Interviewer: What is the target, and where is its site?

Designer: It is a redox-active protein from an unclassified Porphyromonas, or possibly one domain of it. The site spans helices, adjoining loops and the C-terminal tail.

Interviewer: The target sequence is: MASTFFHNASNNWNCAQSVHKSQQELTGLTDDDIELIYRSKGGGRAEGGMCGAIYAASSLINAEHSAQLIETFRQRAGGLTCAELKGKYNRPCSALVDMAQEILLATQATLNEENR

The starting binder, a nanobody numbered sequentially along its chain, is: QVQLQESGGGTVQPGGSLKLSCSAAPERIRAALYIGWFRQAPGQEREFVAGIRWRLGTTYYADSVKGRFTISRDNAMNAVYLQMNSVKAEDTAVYYCAAFRGITRIRSEGDVDYWGQGTQVTVSS

Structure prediction before any mutation:
């Protein structure tokens, strides 16, 4: 589960970094790459205040397909921004990380099956 | 913009073999999740030939080339190869290298992020 990397003792990673770490075998990014690239994408600092978890998940999907993934997250989580999700719905970041990972894996499975 | 460069095209006899290469300058292939080959014969639409997940090595083939063509990668050379064996006249086409940056439908030309310029393969007796 991606939430096992959230605020871990070794790295103290944010939501975006946690999702990307969970996909490390796919991307080949090192831990240093994850630190450098995605440290700034947590805490509402992604484009438009987007939740870092869904921001990271969407970055792994081709633009032709990422909108559907984002919309699925919006419907399940109740919003897309940290302000909406924490302020309005009081959702814990660890749950948002695991939700984003679940949606990403389902999207991957669909696309991988279509590639067969 | 990623610059993909194909090489290895040429004329080959039916039943013969040819190896195509695709490279990117400098590290652009590593940025892609998938690399593939498409081809276009005169008067035809561009069609998928083969693809490979760069990191994991999983391979995909069009039915028309299964058992005859092999796609592979070389991390050290930052390159992808298409080994074409038992070639047929219908394999005559311009072959294009293609790169996909994210998880997608690798068989769809519409999902390709970067194209090479193409290399001609001609199968003739």
């Amino acid at each position: 589960m991606a939430s096992t990397f959230f605020h871990n003792a070794s790295n103290n990673w944010n939501c975006a970094q946690s999702v990307h770490k969970s996909q490390q075998e796919l991307t080949g990014l090192t831990d240093d790459d994850i630190e450098l690239i995605y440290r700034s994408k947590g805490g509402g600092r992604a484009e438009g205040g987007m939740c870092g978890a869904i921001y990271a998940a969407s970055s792994l999907i081709n633009a032709e397909h990422s909108a559907q993934l984002i919309e699925t997250f919006r419907q399940r989580a109740g919003g897309l921004t940290c302000a909406e999700l924490k302020g309005k719905y009081n959702r814990p970041c660890s749950a948002l990380v695991d939700m984003a990972q679940e949606i990403l894996l389902a999207t991957q499975a669909t696309l991988n099956e279509e590639n067969r | 913009q990623v610059q993909l460069q194909e090489s290895g095209g040429g004329t080959v006899q039916p039943g013969g073999s040819l190896k195509l290469s695709c490279s990117a300058a400098p590290e652009r292939i590593r940025a892609a999740l998938y690399i593939g080959w498409f081809r276009q014969a005169p008067g035809q639409e561009r069609e998928f030939v083969a693809g490979i997940r760069w990191r994991l090595g999983t391979t995909y083939y069009a039915d028309s080339v299964k058992g005859r063509f092999t796609i592979s990668r070389d991390n050290a050379m930052n390159a992808v190869y298409l080994q074409m064996n038992s070639v047929k006249a219908e394999d005559t086409a311009v072959y294009y290298c293609a790169a996909f940056r994210g998880i997608t439908r690798i068989r769809s030309e519409g999902d390709v992020d970067y194209w090479g310029q193409g290399t001609q393969v001609t199968v003739s007796s």

Designer: All structures and outcomes here are computed predictions, with nothing measured.

Interviewer: How does the binder mutant L33→W/Y34→N rank against the start?

Designer: Below it in predicted binding. In CDR1, L33 rests against target L26 and T27, while Y34 grazes the tail. The mutant cannot be placed reliably; tryptophan may be too bulky.

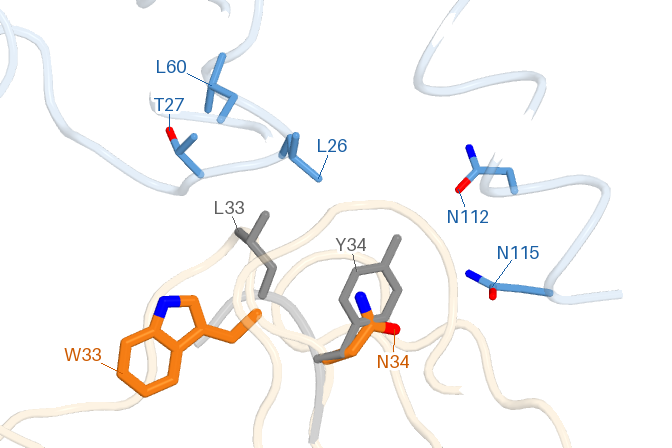
L33→W/Y34→N overlaid on the earlier pose near target L26 and T27, with old side chains gray, new ones orange and target residues blue. In every panel, a dashed line is a polar contact in that particular model; the text counts only contacts that most of the models share.

Interviewer: Your verdict on L56→R/I106→L/R107→Q?

Designer: Unfavourable; modelled binding drops. L56 in CDR2 skims target E25, while I106 and R107 in CDR3 hydrogen-bond to target N115. The new pose is uncertain, leaving the cause open.

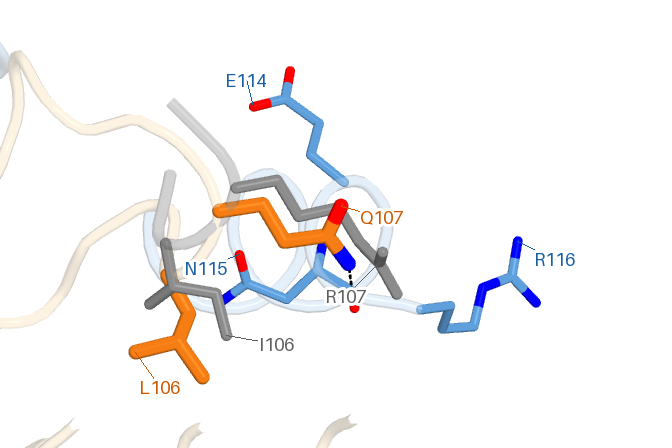
R107→Q/I106→L beside target E114, N115 and R116.

Interviewer: Is Y34→W/L56→V/T104→R/R107→T worth it?

Designer: Probably not; binding is predicted to fall. T104 and R107 both hydrogen-bond to target N115, so their replacement may loosen the tail, but no dependable pose emerges.

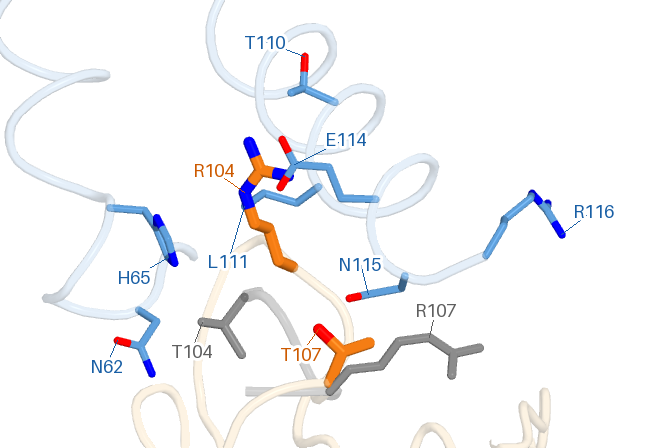
T104→R/R107→T overlaid on the earlier pose near target N62 and N115.

Interviewer: Where does F100→S/R107→Q/S108→A/G110→S rank?

Designer: Above the start in predicted binding, so it becomes the working design. The pose shifts. Q107 hydrogen-bonds to the backbone of target L111 and E113, where arginine reached N115. S110 gains a backbone hydrogen bond to target N62 and leans on E64; S100 and A108 make only glancing contact.

Elsewhere, binder R101 gains a bond to target S58's backbone, while binder R55 loses one to E25's. CDR3 may sit better, but no single change can take the credit.

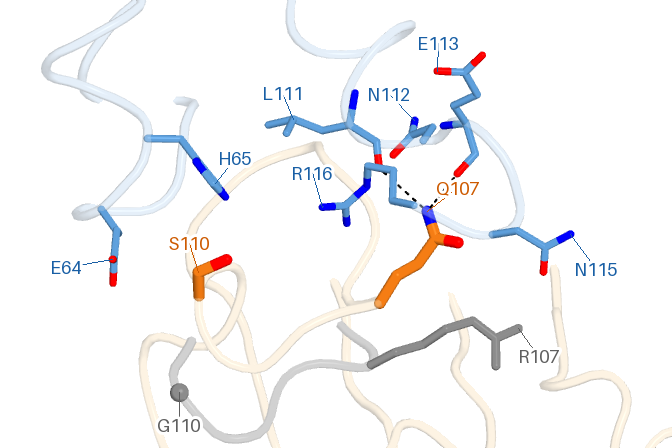
R107→Q/G110→S near target E64, L111, E113 and N115.

Interviewer: How do you judge Y34→N/T59→A?

Designer: Favourable; expected binding rises, and both changes carry forward. Neither position contacts the target steadily, before or after, so the effect looks indirect. Binder R55 gains a salt bridge to target D33, and binder L56 settles against target G28, although binder R53 and R105 lose contacts.

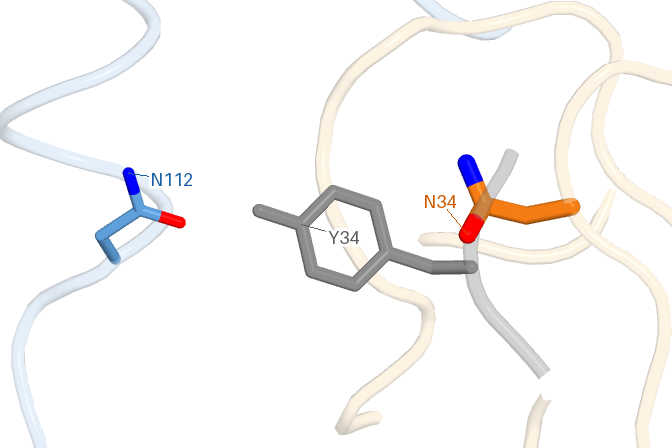
Y34→N with target N112.

Interviewer: Would I103→Y/D111→H pay off?

Designer: Probably not; predicted binding falls sharply. I103 nestles among target L26, L60 and L104, and D111 forms a salt bridge with target R116. The mutant has no reliable pose. Tyrosine may crowd the leucines, and histidine gives up the negative charge.

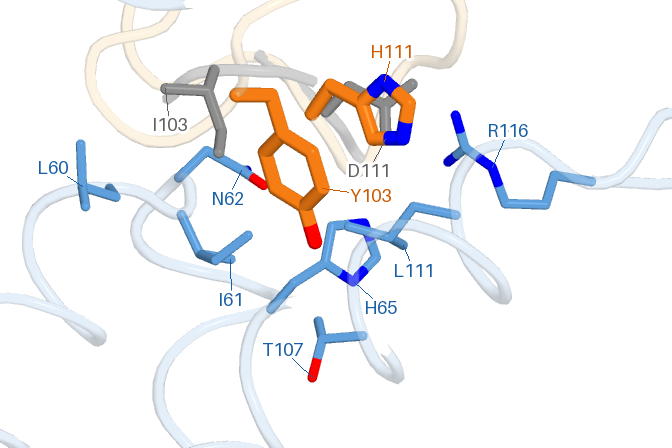
I103→Y/D111→H overlaid on the earlier pose near target L60, H65 and R116.

Interviewer: How does L33→F/R55→Y/L56→A/S100→T compare?

Designer: Far below the working design in the prediction, with its placement unresolved. Binder L33, R55 and L56 cover the target from L26 to L29. Tyrosine cannot reproduce the salt bridge to target D33, and alanine offers less nonpolar surface; either could matter.

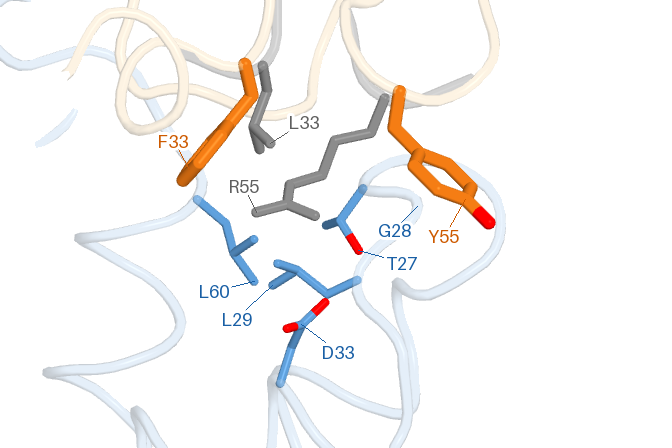
R55→Y/L33→F overlaid on the earlier pose near target T27, L29 and D33.

Interviewer: What is your call on L56→R/I106→L?

Designer: Unfavourable; computed binding drops steeply. L56 lies against target L26 and G28, whereas I106 now lacks a steady partner. A charge on that nonpolar contact is the likelier problem, though there is no trustworthy pose to check.

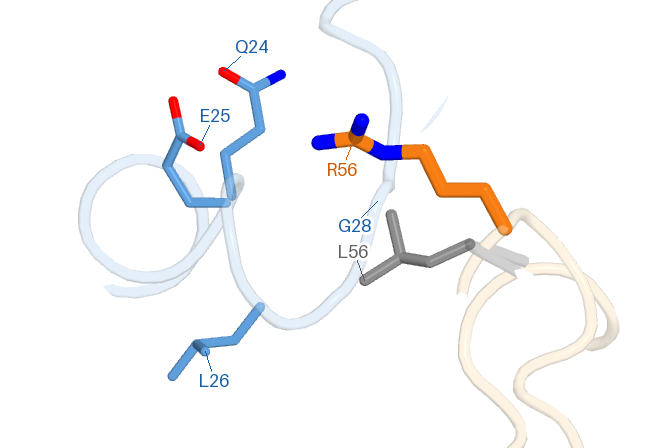
L56→R beside target E25, L26 and G28.

Interviewer: Is S100→T/I103→Y/D111→E worthwhile?

Designer: Probably not; a large loss is predicted, with no settled pose. Glutamate keeps the charge facing target R116, but reaches farther. Tyrosine again replaces the isoleucine among the target's leucines, making it a suspect, though never tested alone.

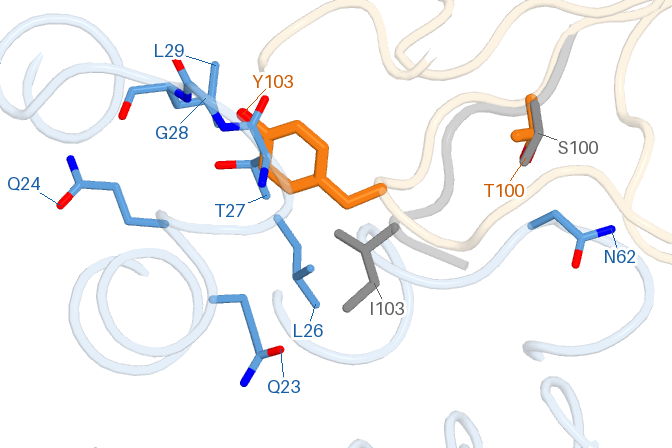
I103→Y/S100→T overlaid on the earlier pose near target Q23, L26 and N62.

Interviewer: Where would you place R53→K/G102→N?

Designer: Far below the working design in modelled binding. R53 only brushes target L26, and G102 skims target L60 through N62. The new geometry is unclear; CDR3 may need glycine's small size or flexibility.

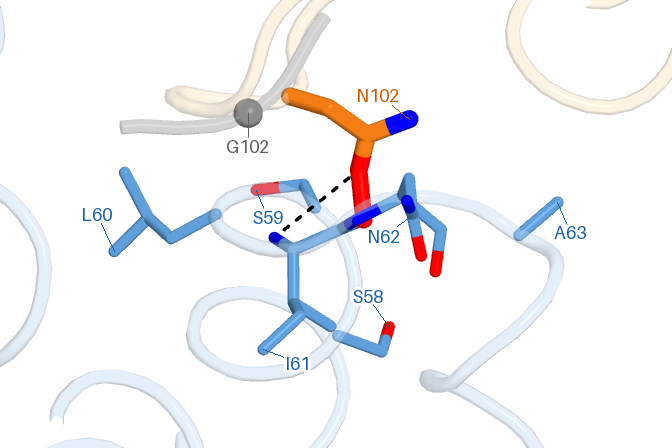
G102→N beside target L60, I61 and N62.

Interviewer: And the verdict on G102→R/Q107→R/D113→G?

Designer: Unfavourable; expected binding falls heavily, and the pose is doubtful. Q107 and D113 hydrogen-bond to the backbone of target L111 and A63, respectively. Those bonds are at risk, and replacing G102 may again crowd the loop.

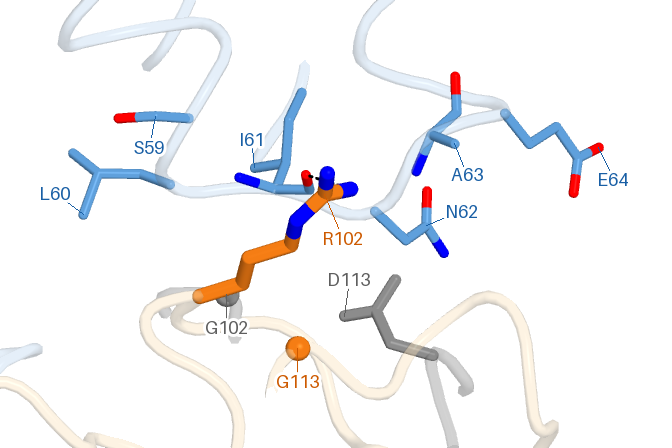
G102→R/D113→G near target L60, N62 and A63.

Interviewer: Is L33→Y/R53→V worth making?

Designer: Probably not; much weaker binding is predicted. L33 sits against target T27, with binder R53 lightly touching target L26. No convincing pose appears. Every aromatic tried at 33 accompanies a loss, suggesting limited room, but each comes with other changes.

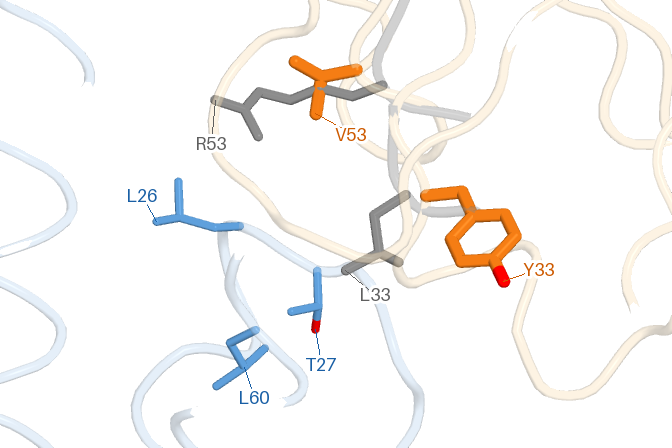
L33→Y/R53→V near target L26, T27 and L60.

Interviewer: How does R28→I/A32→V/Q107→L rank?

Designer: Above the working design in predicted binding, and it takes over. Positions 28 and 32 in CDR1 have no steady target contact either way. Leucine at 107 gives up glutamine's hydrogen bond to target L111 and merely grazes that region. The contacts don't explain the gain.

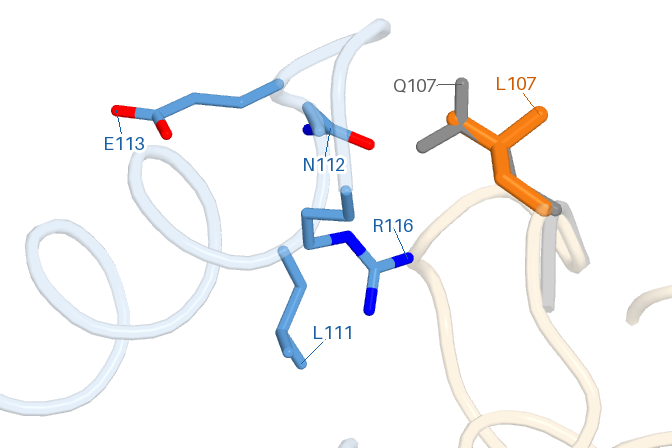
Q107→L near target L111, N112, E113 and R116.

Interviewer: Your assessment of L56→D/S100→H/I103→L?

Designer: Unfavourable; modelled binding plunges, and placement is uncertain. Aspartate puts charge where leucine meets target L26, histidine adds bulk near target N62, and residue 103 changes shape beside target L60. Any could contribute.

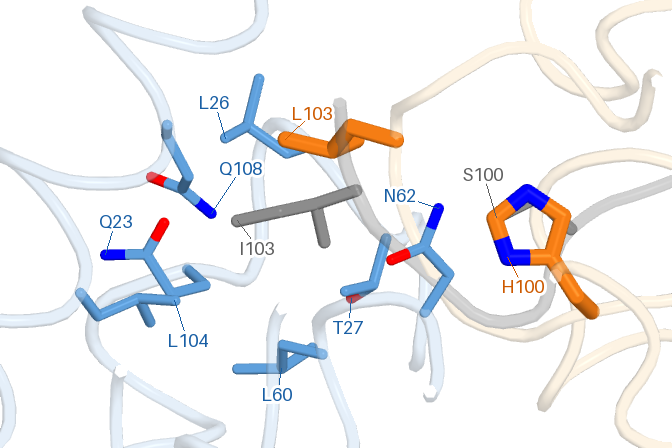
I103→L/S100→H near target L26, L60 and N62.

Interviewer: Is there a case for R55→Q/L56→N/R101→T/T104→Q?

Designer: Probably not; a steep decline is predicted. R55 pairs with target D33, R101 hydrogen-bonds to target S58, I61 and S66, and T104 rests on target Q108 and L111. Shorter, neutral replacements for the arginines probably sacrifice their bonds, though the pose is unresolved.

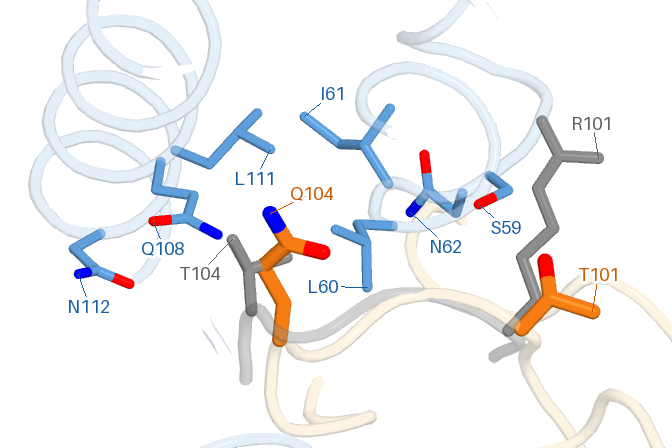
R101→T/T104→Q near target I61, N62, Q108 and L111.

Interviewer: Where does I103→L/L107→R/S110→G stand?

Designer: Below the working design in computed binding. L103 keeps isoleucine's partners, and R107 lies against target N115. G110 retains the backbone bonds but loses serine's side-chain hydrogen bond to target H65, one plausible cause.

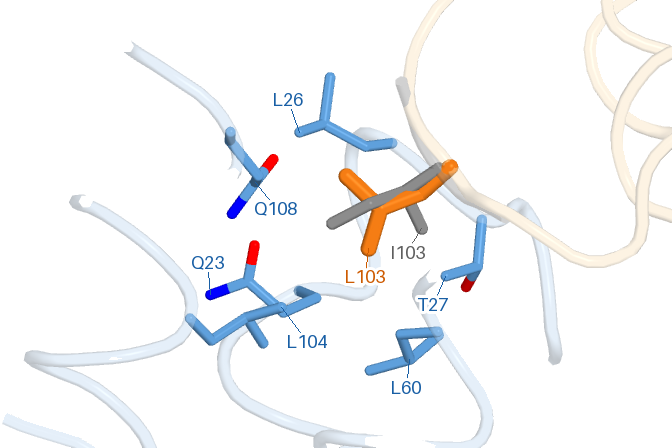
I103→L among target Q23, L26, L60 and Q108.

Interviewer: Which design is best overall?

Designer: The one carrying R28→I/A32→V/Y34→N/T59→A/F100→S/R107→L/S108→A/G110→S, predicted to bind far better than the start, with a confidently modelled interface.

Its sequence is: QVQLQESGGGTVQPGGSLKLSCSAAPEIIRAVLNIGWFRQAPGQEREFVAGIRWRLGTAYYADSVKGRFTISRDNAMNAVYLQMNSVKAEDTAVYYCAASRGITRILAESDVDYWGQGTQVTVSS

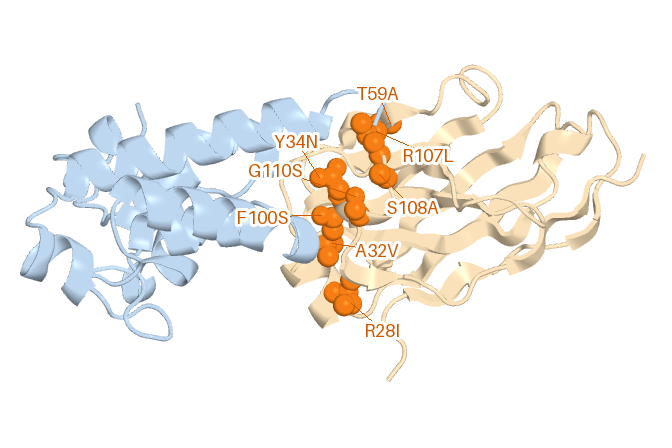
The final complex, with the target pale blue, the binder pale orange and side chains that differ from the start as orange spheres.

Interviewer: So what does this target want from a binder?

Designer: The predictions favour an aliphatic side chain at binder 103, against target L26 and L60, with a backbone bond to L60. Around it, binder R101, S110, D111 and D113 supply hydrogen bonds along target S58 to S66, while T104 rests on the target's last helix. They also favour leucines at binder 33 and 56, and matched charges: binder R55 with target D33, and binder D111 with target R116.

They argue against aromatics at binder 33 or 103, charge at 56, and replacing G102. Because the changes come in groups, each preference remains an inference.